The starting design was a helical minibinder of 77 residues, modelled against the small subunit of bacterial exodeoxyribonuclease 7. All structures and binding effects described here were computed, not measured.

Starting design: NKAIEILIKFGEVTIKLAEEAKELGKISKEEFDDIKDAFESAIKEAEEDADEDGIKKAKKLLKKFEKAAKLFEKILQ

Target: MKFEDGLKKLENIVKTLDDGKIPLDEALNLFKEGLALTKELSKRLDEIEKKVEILIKKEDDVIEKKPFLQEE

The predicted pose of the binder on its target:
């Protein structure tokens, strides 16, 4: 899933929840879907960050970026 | 910065949802206050870290939201 597509889905869920016209049980289900999207977006960002770290590591002879290479 | 705005709004509506659950007696006031504090703290940190890369800022916010959301999910299950 593309990061922007997931973000758009999350935005729609937020708008629906903010409207406040749905029953609490349905709102909780939408929240769970929104939470799953935030997890997927976080994973997507982690993948992007790792690719950037690999590129910088290949140029390590020129640039020292120890804090950027931290994994946790 | 659009990603950060959407995530902040998600936190805000989550607090509203927790407040509704408290009013319906599904969670206690103490549980609501814990959820509210966790989400508000995450939002404040995201707003204060203006000089960070947008990707790193979004990742930090999502990680803090994940922690706060686990509390909310466990209370409602």
């Amino acid at each position: 899933m593309k990061f922007e597509d997931g973000l758009k889905k999350l935005e729609n869920i937020v708008k629906t929840l903010d409207d406040g016209k749905i029953p609490l049980d349905e709102a909780l289900n939408l929240f769970k879907e929104g939470l799953a999207l935030t997890k997927e977006l976080s994973k997507r960002l982690d993948e992007i960050e790792k690719k950037v770290e690999i590129l910088i590591k290949k140029e390590d002879d020129v640039i020292e970026k120890k804090p950027f290479l931290q994994e946790e | 910065n659009k990603a950060i705005e959407i995530l902040i709004k998600f936190g805000e509506v989550t607090i509203k949802l927790a407040e509704e659950a408290k009013e319906l007696g599904k969670i206690s006031k103490e549980e609501f206050d814990d959820i509210k504090d966790a989400f508000e703290s995450a939002i404040k940190e995201a707003e204060e870290d203006a000089d960070e890369d947008g990707i790193k800022k979004a990742k930090k916010l999502l990680k803090k939201f994940e922690k706060a959301a686990k509390l909310f999910e466990k209370i409602l299950q």

The binder laid its first and third helices across a largely hydrophobic face of the target's helices. From the first, Phe10 sat among target Leu10, Val14, Phe31, Gly34 and Thr38, while binder Leu17 met target Ala27, Leu28 and Phe31. The third helix stretched from target Leu45, covered by binder Ile55, to target Leu28, covered by binder Leu76. Salt bridges joined binder Lys2 to target Glu11, binder Lys16 to target Asp18, and binder Lys59 to target Asp46 and Glu49. Every substitution below was made in the binder, starting from the best design so far.

The first variant combined Leu7Ile, Phe10Asn, Lys16Asp and Leu17Ser. Binder Leu7 had grazed target Leu10, binder Phe10 and Leu17 had flanked target Phe31, and Lys16 had paired with target Asp18. The set was predicted to impair binding and was dropped. No reliable placement emerged, but two nonpolar side chains had become polar and an acid had replaced the partner of another acid, all plausible costs.

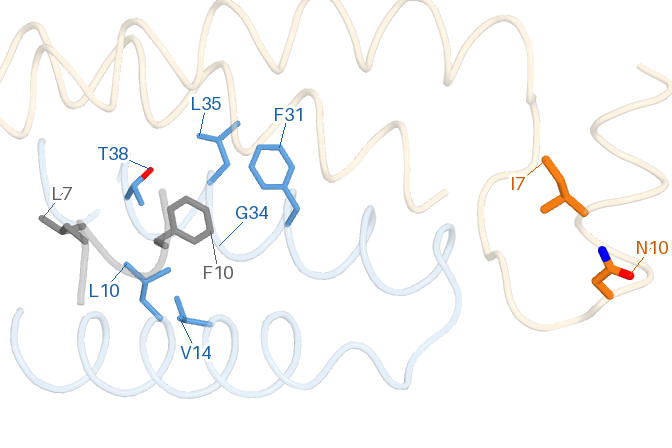
Phe10Asn and Leu7Ile, laid onto the earlier pose near target Leu10, Val14 and Phe31, with old side chains gray, new ones orange and target residues blue. Only one of the repeated predictions is pictured each time, with dashes for its possible hydrogen bonds; some don't hold up in repeat predictions, and the text doesn't count them.

Phe10Ser and Leu17Val changed just the two residues flanking target Phe31. This pair was predicted to be deleterious, so the starting design stayed. The variant's position on the target was uncertain. Both replacements were smaller, and serine was polar too, so they probably left hydrophobic surface uncovered.

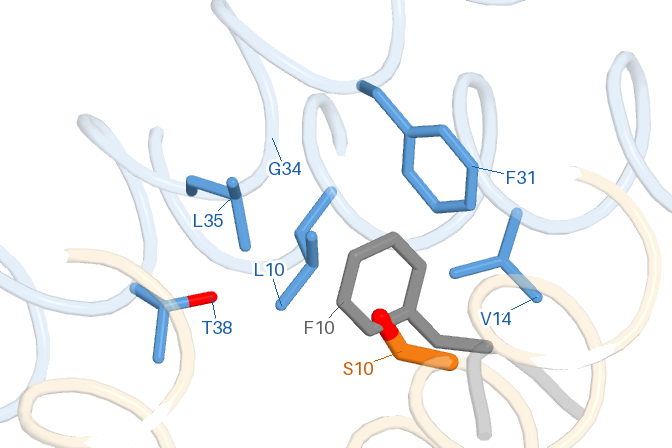
Phe10Ser beside target Leu10, Val14, Phe31 and Thr38.

Next came Lys2Arg, Phe10Pro and Lys16Arg, altering the salt bridges to target Glu11 and Asp18 and the ring between them. The combination was predicted to be harmful and was set aside, without a trustworthy model of its contacts. Arginine kept both charges, making proline the likelier culprit: it removed the aromatic ring and lacked the backbone NH that a helix uses for hydrogen bonding.

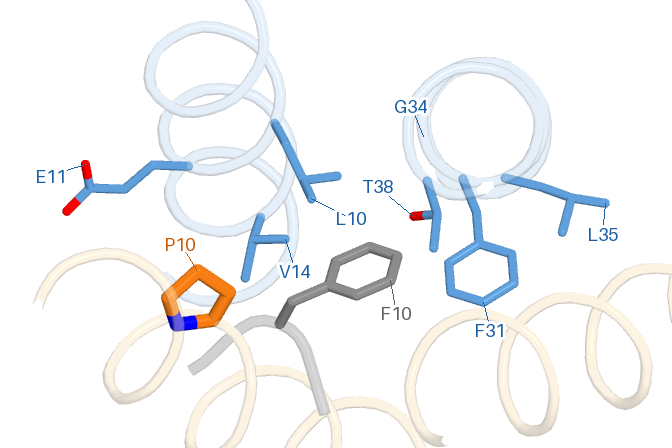
Phe10Pro near target Leu10, Glu11, Val14 and Phe31.

Leu24Val, Ala69Gly and Gln77Arg replaced residues that had touched target Leu24, Leu35 and, faintly, Lys32. Together they were predicted to improve binding, and this became the best design so far. Val24 still met target Leu24, Gly69 only skimmed target Phe31 and Leu35, and Arg77 remained peripheral. Binder Lys26 and Phe72 both gained contact with target Leu28. Smaller side chains may have let the binder settle closer, though no single substitution could be credited.

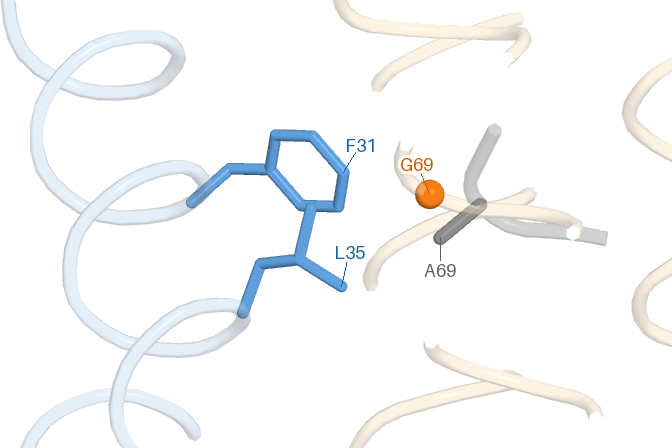
Ala69Gly opposite target Phe31 and Leu35.

On the third helix, Ile55Ala, Lys59Arg, Leu62Phe and Phe72Lys were tried together. Ile55 and Lys59 had lain by target Leu45 and its acidic neighbours, Leu62 against target Thr38, Leu41 and Ser42, and Phe72 against target Leu28 and Phe31. The prediction was that binding would be impaired, and none was kept. The variant could not be placed with confidence; a charge at a hydrophobic site and crowding at position 62 were both possible causes.

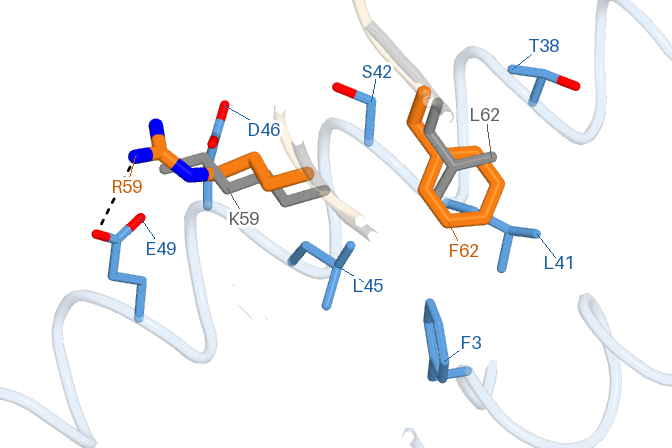
Leu62Phe and Lys59Arg with target Thr38, Leu41, Leu45, Asp46 and Glu49.

Another variant carried Leu17Gln, Gly69Ala and Phe72Leu. Binder Leu17 and Phe72 had both covered target Leu28 and Phe31, while Gly69 had brushed target Phe31 and Leu35. It was predicted to be strongly deleterious and was discarded. Its contacts could not be assigned, but a polar amide and the loss of a ring probably weakened the same hydrophobic patch from two sides.

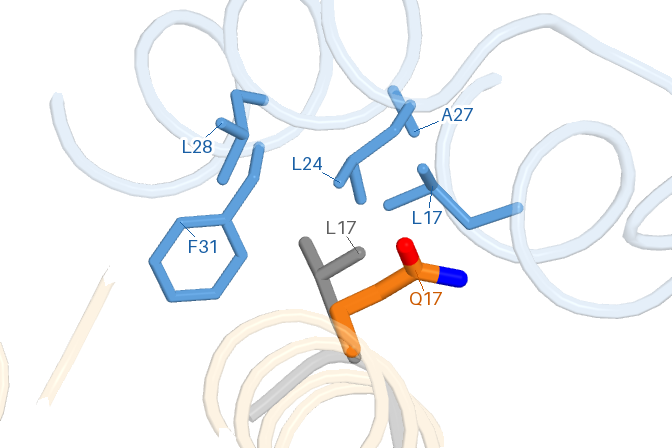
Leu17Gln among target Leu17, Leu24, Ala27, Leu28 and Phe31.

Phe10Leu, Lys63Asn, Glu66Asp and Phe72Gln replaced both rings touching target Phe31, along with Lys63 near target Ser42 and Glu66 against target Lys39. These were predicted to be very harmful and went no further. With no dependable structure to inspect, the simplest inference was that too much aromatic packing had been removed at once.

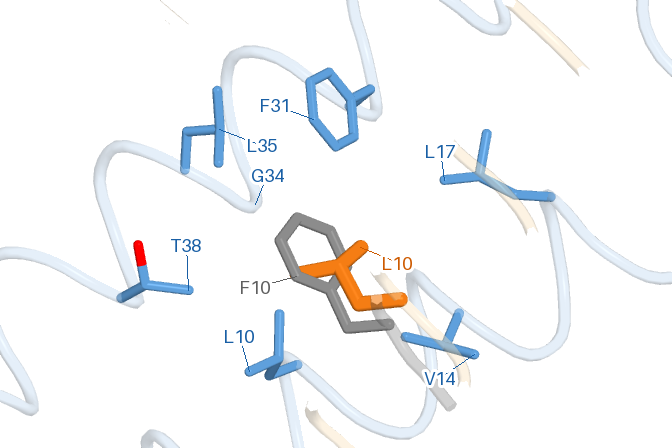
Phe10Leu facing target Leu10, Val14, Phe31 and Leu35.

Phe10Tyr and Glu66Asn altered the ring lying over target Gly34 and the glutamate resting on target Lys39. The pair was predicted to be beneficial, and both were carried forward. Tyr10 kept the ring's contacts and added hydrogen bonds to the target backbone at Phe31 and Leu35. Asn66 lay against target Thr38 and Lys39, hydrogen bonding to the former and to the backbone of the latter. Adding polar bonds without sacrificing packing may explain the gain, although binder Lys70 now sat near the like charge of target Lys39.

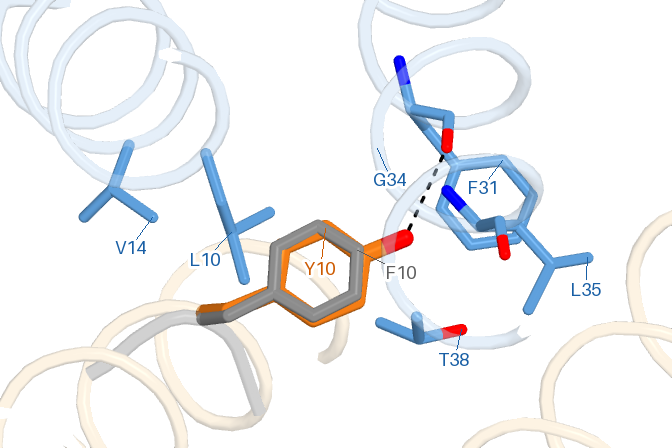
Phe10Tyr with target Phe31, Gly34, Leu35 and Thr38.

Phe65Ile, on its own, replaced a ring that had made only glancing contact with target Leu35. It was predicted to be helpful and joined the best design so far. Ile65 lightly touched target Leu35 and Thr38, while binder Asn66 lost its packing against target Thr38 and its bond to the target backbone. These contacts did not explain the gain.

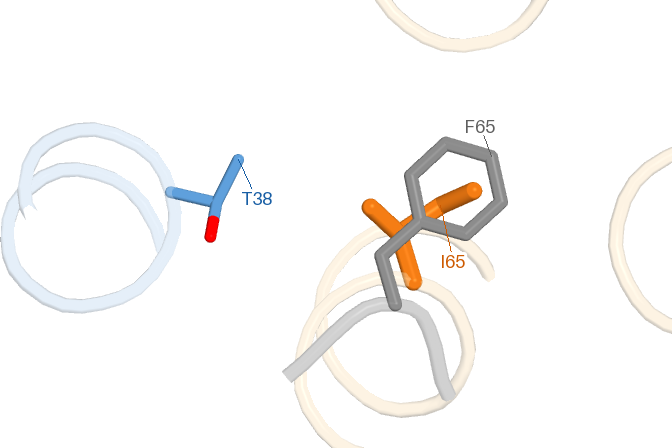
Phe65Ile next to target Thr38.

Leu76Phe enlarged a residue that had rested on target Leu28. The substitution was predicted to impair binding, so leucine stayed. Phe76 reached target Phe31 and Lys32 as well as Leu28, and binder Glu73 also met target Lys32. A wider footprint need not mean a better fit, and the rigid ring may have been awkward here.

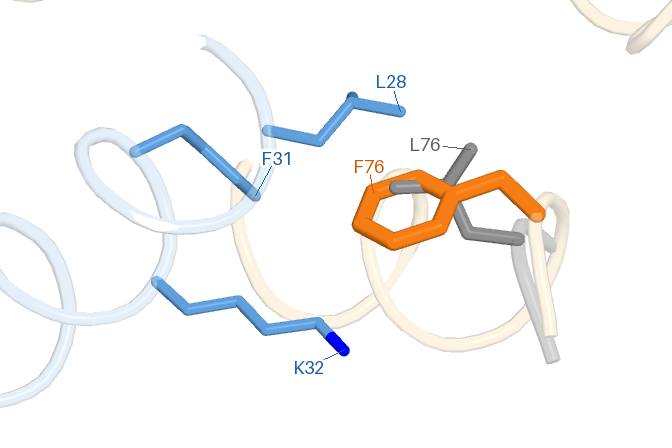
Leu76Phe against target Leu28, Phe31 and Lys32.

Asn1Ser changed the binder's first residue, which had no lasting contact with the target. It was predicted to improve binding and was kept. Serine made no consistent contact either, so the interface offered no explanation. An effect on the start of the first helix was conceivable.

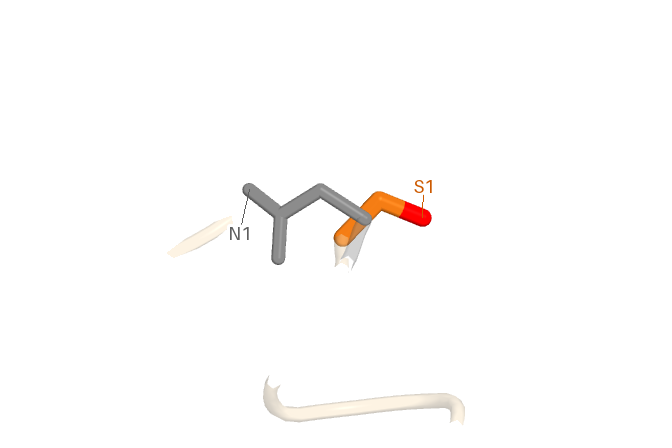
Asn1Ser, with no target residue close enough to draw.

Lys2Arg exchanged the partner of target Glu11 for another positive residue. The swap was predicted to be neutral and was not adopted. Arg2 formed the same salt bridge, suggesting that either side chain could supply the charge. Elsewhere, binder Lys59 lost contact with target Leu45.

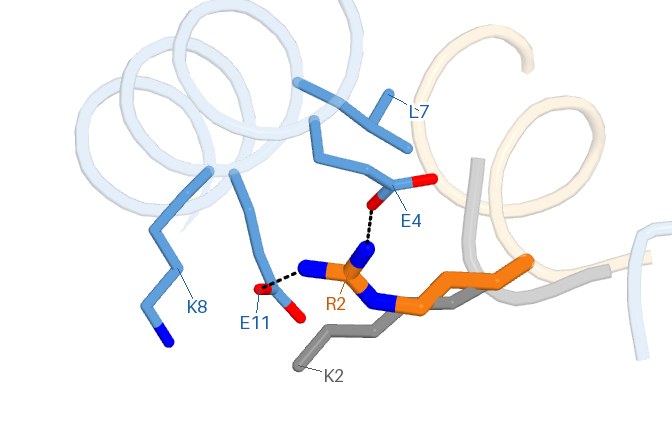
Lys2Arg near target Glu4, Leu7, Lys8 and Glu11.

Ile6Thr and Glu73Val replaced an isoleucine lying on target Leu7, Leu10 and Glu11 and a glutamate lying on target Leu35. Predicted to be harmless but no help, they left the best design so far unchanged. Thr6 kept the same neighbours, perhaps because threonine branches like isoleucine, while Val73 met target Phe31 instead of Leu35.

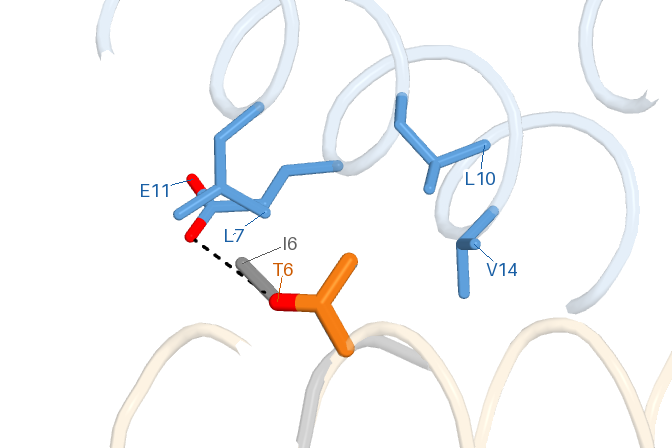
Ile6Thr beside target Leu7, Leu10, Glu11 and Val14.

The following variant combined Lys2Arg, Ala3Leu, Lys70Asp and Glu73Val. The old residues had, respectively, paired with target Glu11, touched target Leu7, approached target Lys39 and rested on target Leu35. The set was predicted to be beneficial, and all four were carried forward. Arg2 kept the salt bridge and met target Leu7, Leu3 reached target Phe3, Val73 met target Phe31, and binder Ile65 settled against target Thr38. Asp70 formed a salt bridge with target Lys39, turning a likely repulsion into an attraction. Since Lys2Arg and Glu73Val had appeared in neutral variants, the charge reversal and the longer side chain at position 3 were the likelier contributors, though neither was isolated.

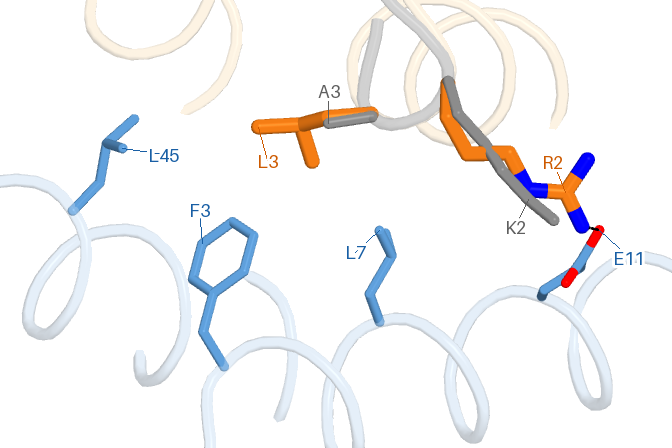
Lys2Arg and Ala3Leu with target Phe3, Leu7, Glu11 and Leu45.

Ile6Leu reshaped the side chain over target Leu7, Leu10 and Glu11. Its predicted effect was neutral, and isoleucine remained. Leu6 additionally reached target Val14 and binder Leu62 met target Leu45, but binder Leu3 lost target Phe3, so gains and losses may have cancelled.

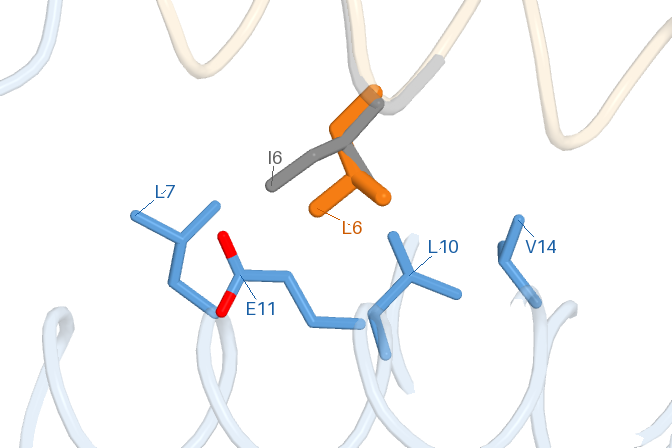
Ile6Leu facing target Leu7, Leu10, Glu11 and Val14.

Ile65Leu made the same exchange at a residue touching target Thr38. It was predicted to be harmless, with no gain to carry forward. Leu65 gave up that contact and only grazed target Leu35, which suggested that the contact was dispensable.

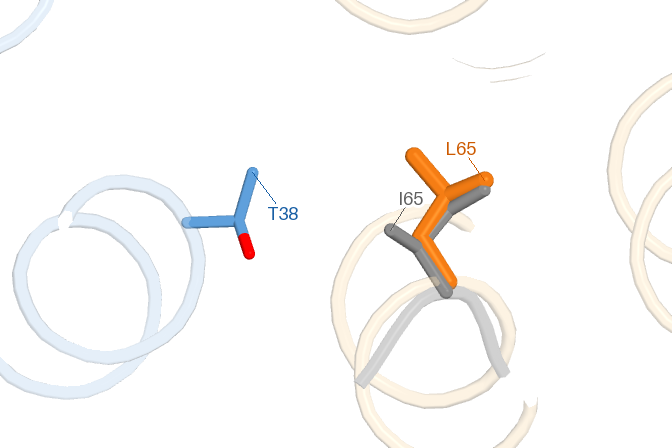
Ile65Leu near target Thr38.

Leu17Lys replaced the binder leucine seated among target Leu24, Ala27, Leu28 and Phe31. This single substitution was predicted to impair binding severely and was rejected. The lysine touched only target Leu17 and Ala27, and binder Leu3 lost target Phe3. A charged group is costly to strip of water, and this nonpolar patch probably offered nothing in return. The result fitted the earlier losses involving serine, valine and glutamine here, and this time the position was tested alone.

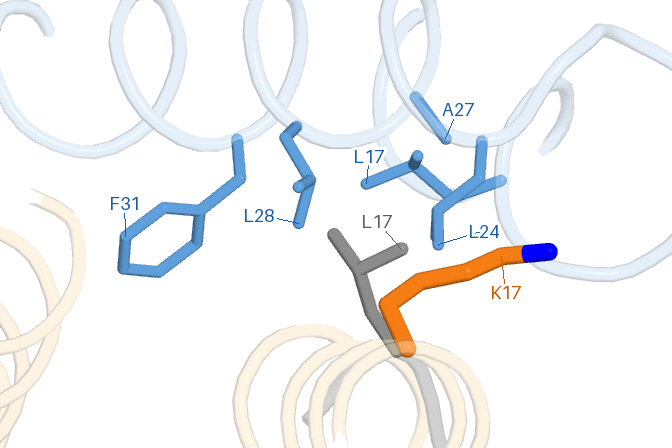
Leu17Lys among target Leu17, Leu24, Ala27, Leu28 and Phe31.

Ile6Thr was then combined with Ala21Leu and Lys63Leu. Ile6 had covered target Leu7, Leu10 and Glu11, Ala21 had brushed target Leu24, and Lys63 had no regular partner. The variant was predicted to be neutral and was not retained. Thr6 preserved its contacts, Leu63 skimmed target Ser42, and Leu21 met target Leu24 and Leu28. However, binder Lys26 and Phe72 lost target Leu28, and Lys26 also lost a salt bridge to target Asp25. Leu21 seemed to trade existing contacts for its own.

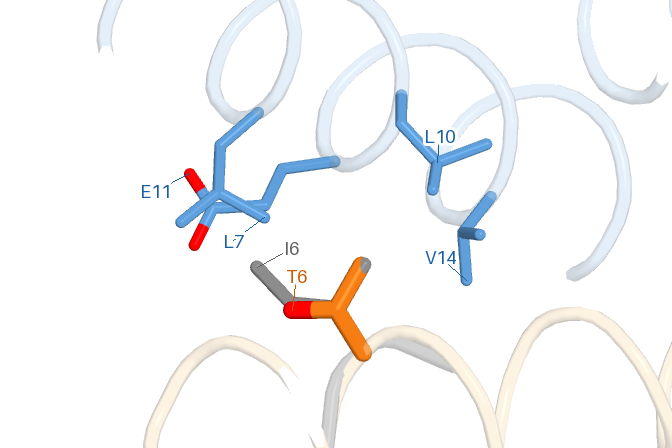
Ile6Thr alongside target Leu7, Leu10, Glu11 and Val14.

Tyr10Phe, Thr14Ser and Ala50Val changed the tyrosine bonded to the target backbone, a threonine against target Phe31, and a loop residue without a stable target contact. Together they were predicted to be neither helpful nor harmful, and the best design so far stood. Phe10 kept the packing without the hydrogen bonds. Ser14 still touched target Phe31, which gained binder Phe39 as a neighbour and lost binder Val73. Unless the other substitutions compensated, the ring mattered more than its hydroxyl, and the earlier gain with tyrosine may have owed something to Glu66Asn.

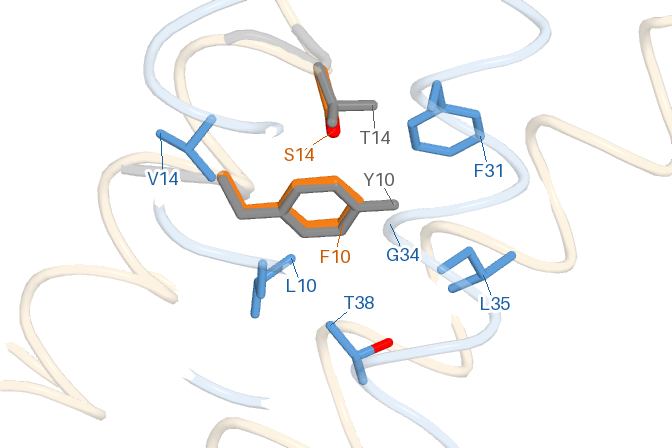
Tyr10Phe and Thr14Ser with target Leu10, Val14, Phe31 and Leu35.

The best design overall was therefore the one that introduced Lys2Arg, Ala3Leu, Lys70Asp and Glu73Val, having inherited Asn1Ser, Phe10Tyr, Leu24Val, Phe65Ile, Glu66Asn, Ala69Gly and Gln77Arg. It was predicted to bind far better than the starting design, with a confidently modelled interface.

Final design: SRLIEILIKYGEVTIKLAEEAKEVGKISKEEFDDIKDAFESAIKEAEEDADEDGIKKAKKLLKKINKAGDLFVKILR

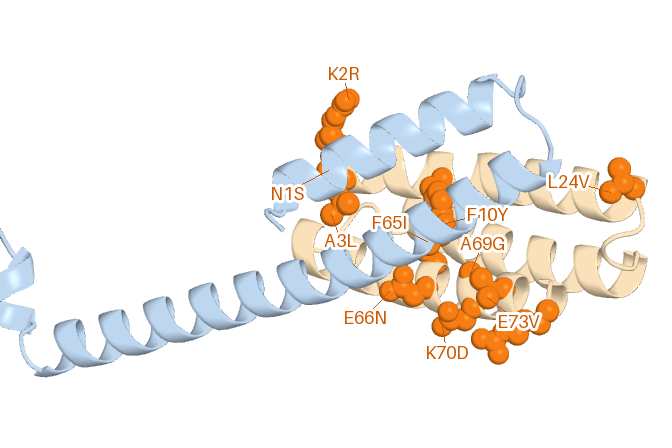
The whole final complex, with the target pale blue, the binder pale orange and side chains that differ from the start as orange spheres.

For this target, the predictions favored a binder that surrounded target Phe31 and its neighbours with hydrophobic side chains. The clearest requirement was leucine at binder position 17. An aromatic ring at position 10, either tyrosine or phenylalanine, and phenylalanine at 72 were also favored, although that evidence came from combined substitutions. Leucine suited position 76 better than phenylalanine, and either isoleucine or leucine served at 65. Position 6 was more forgiving, accepting isoleucine, leucine or threonine.

Around that core, the favored design matched the target's charges, with positive binder residues at 2, 16, 26 and 59 facing target Glu11, Asp18, Asp25 and the Asp46 and Glu49 pair. Binder Asp70 answered target Lys39, and binder Asn66 hydrogen bonded to target Thr38. The predictions argued against small or polar replacements for the rings at 10 and 72, proline within the first helix, extra bulk at 76 and, most directly, a positive charge at binder position 17.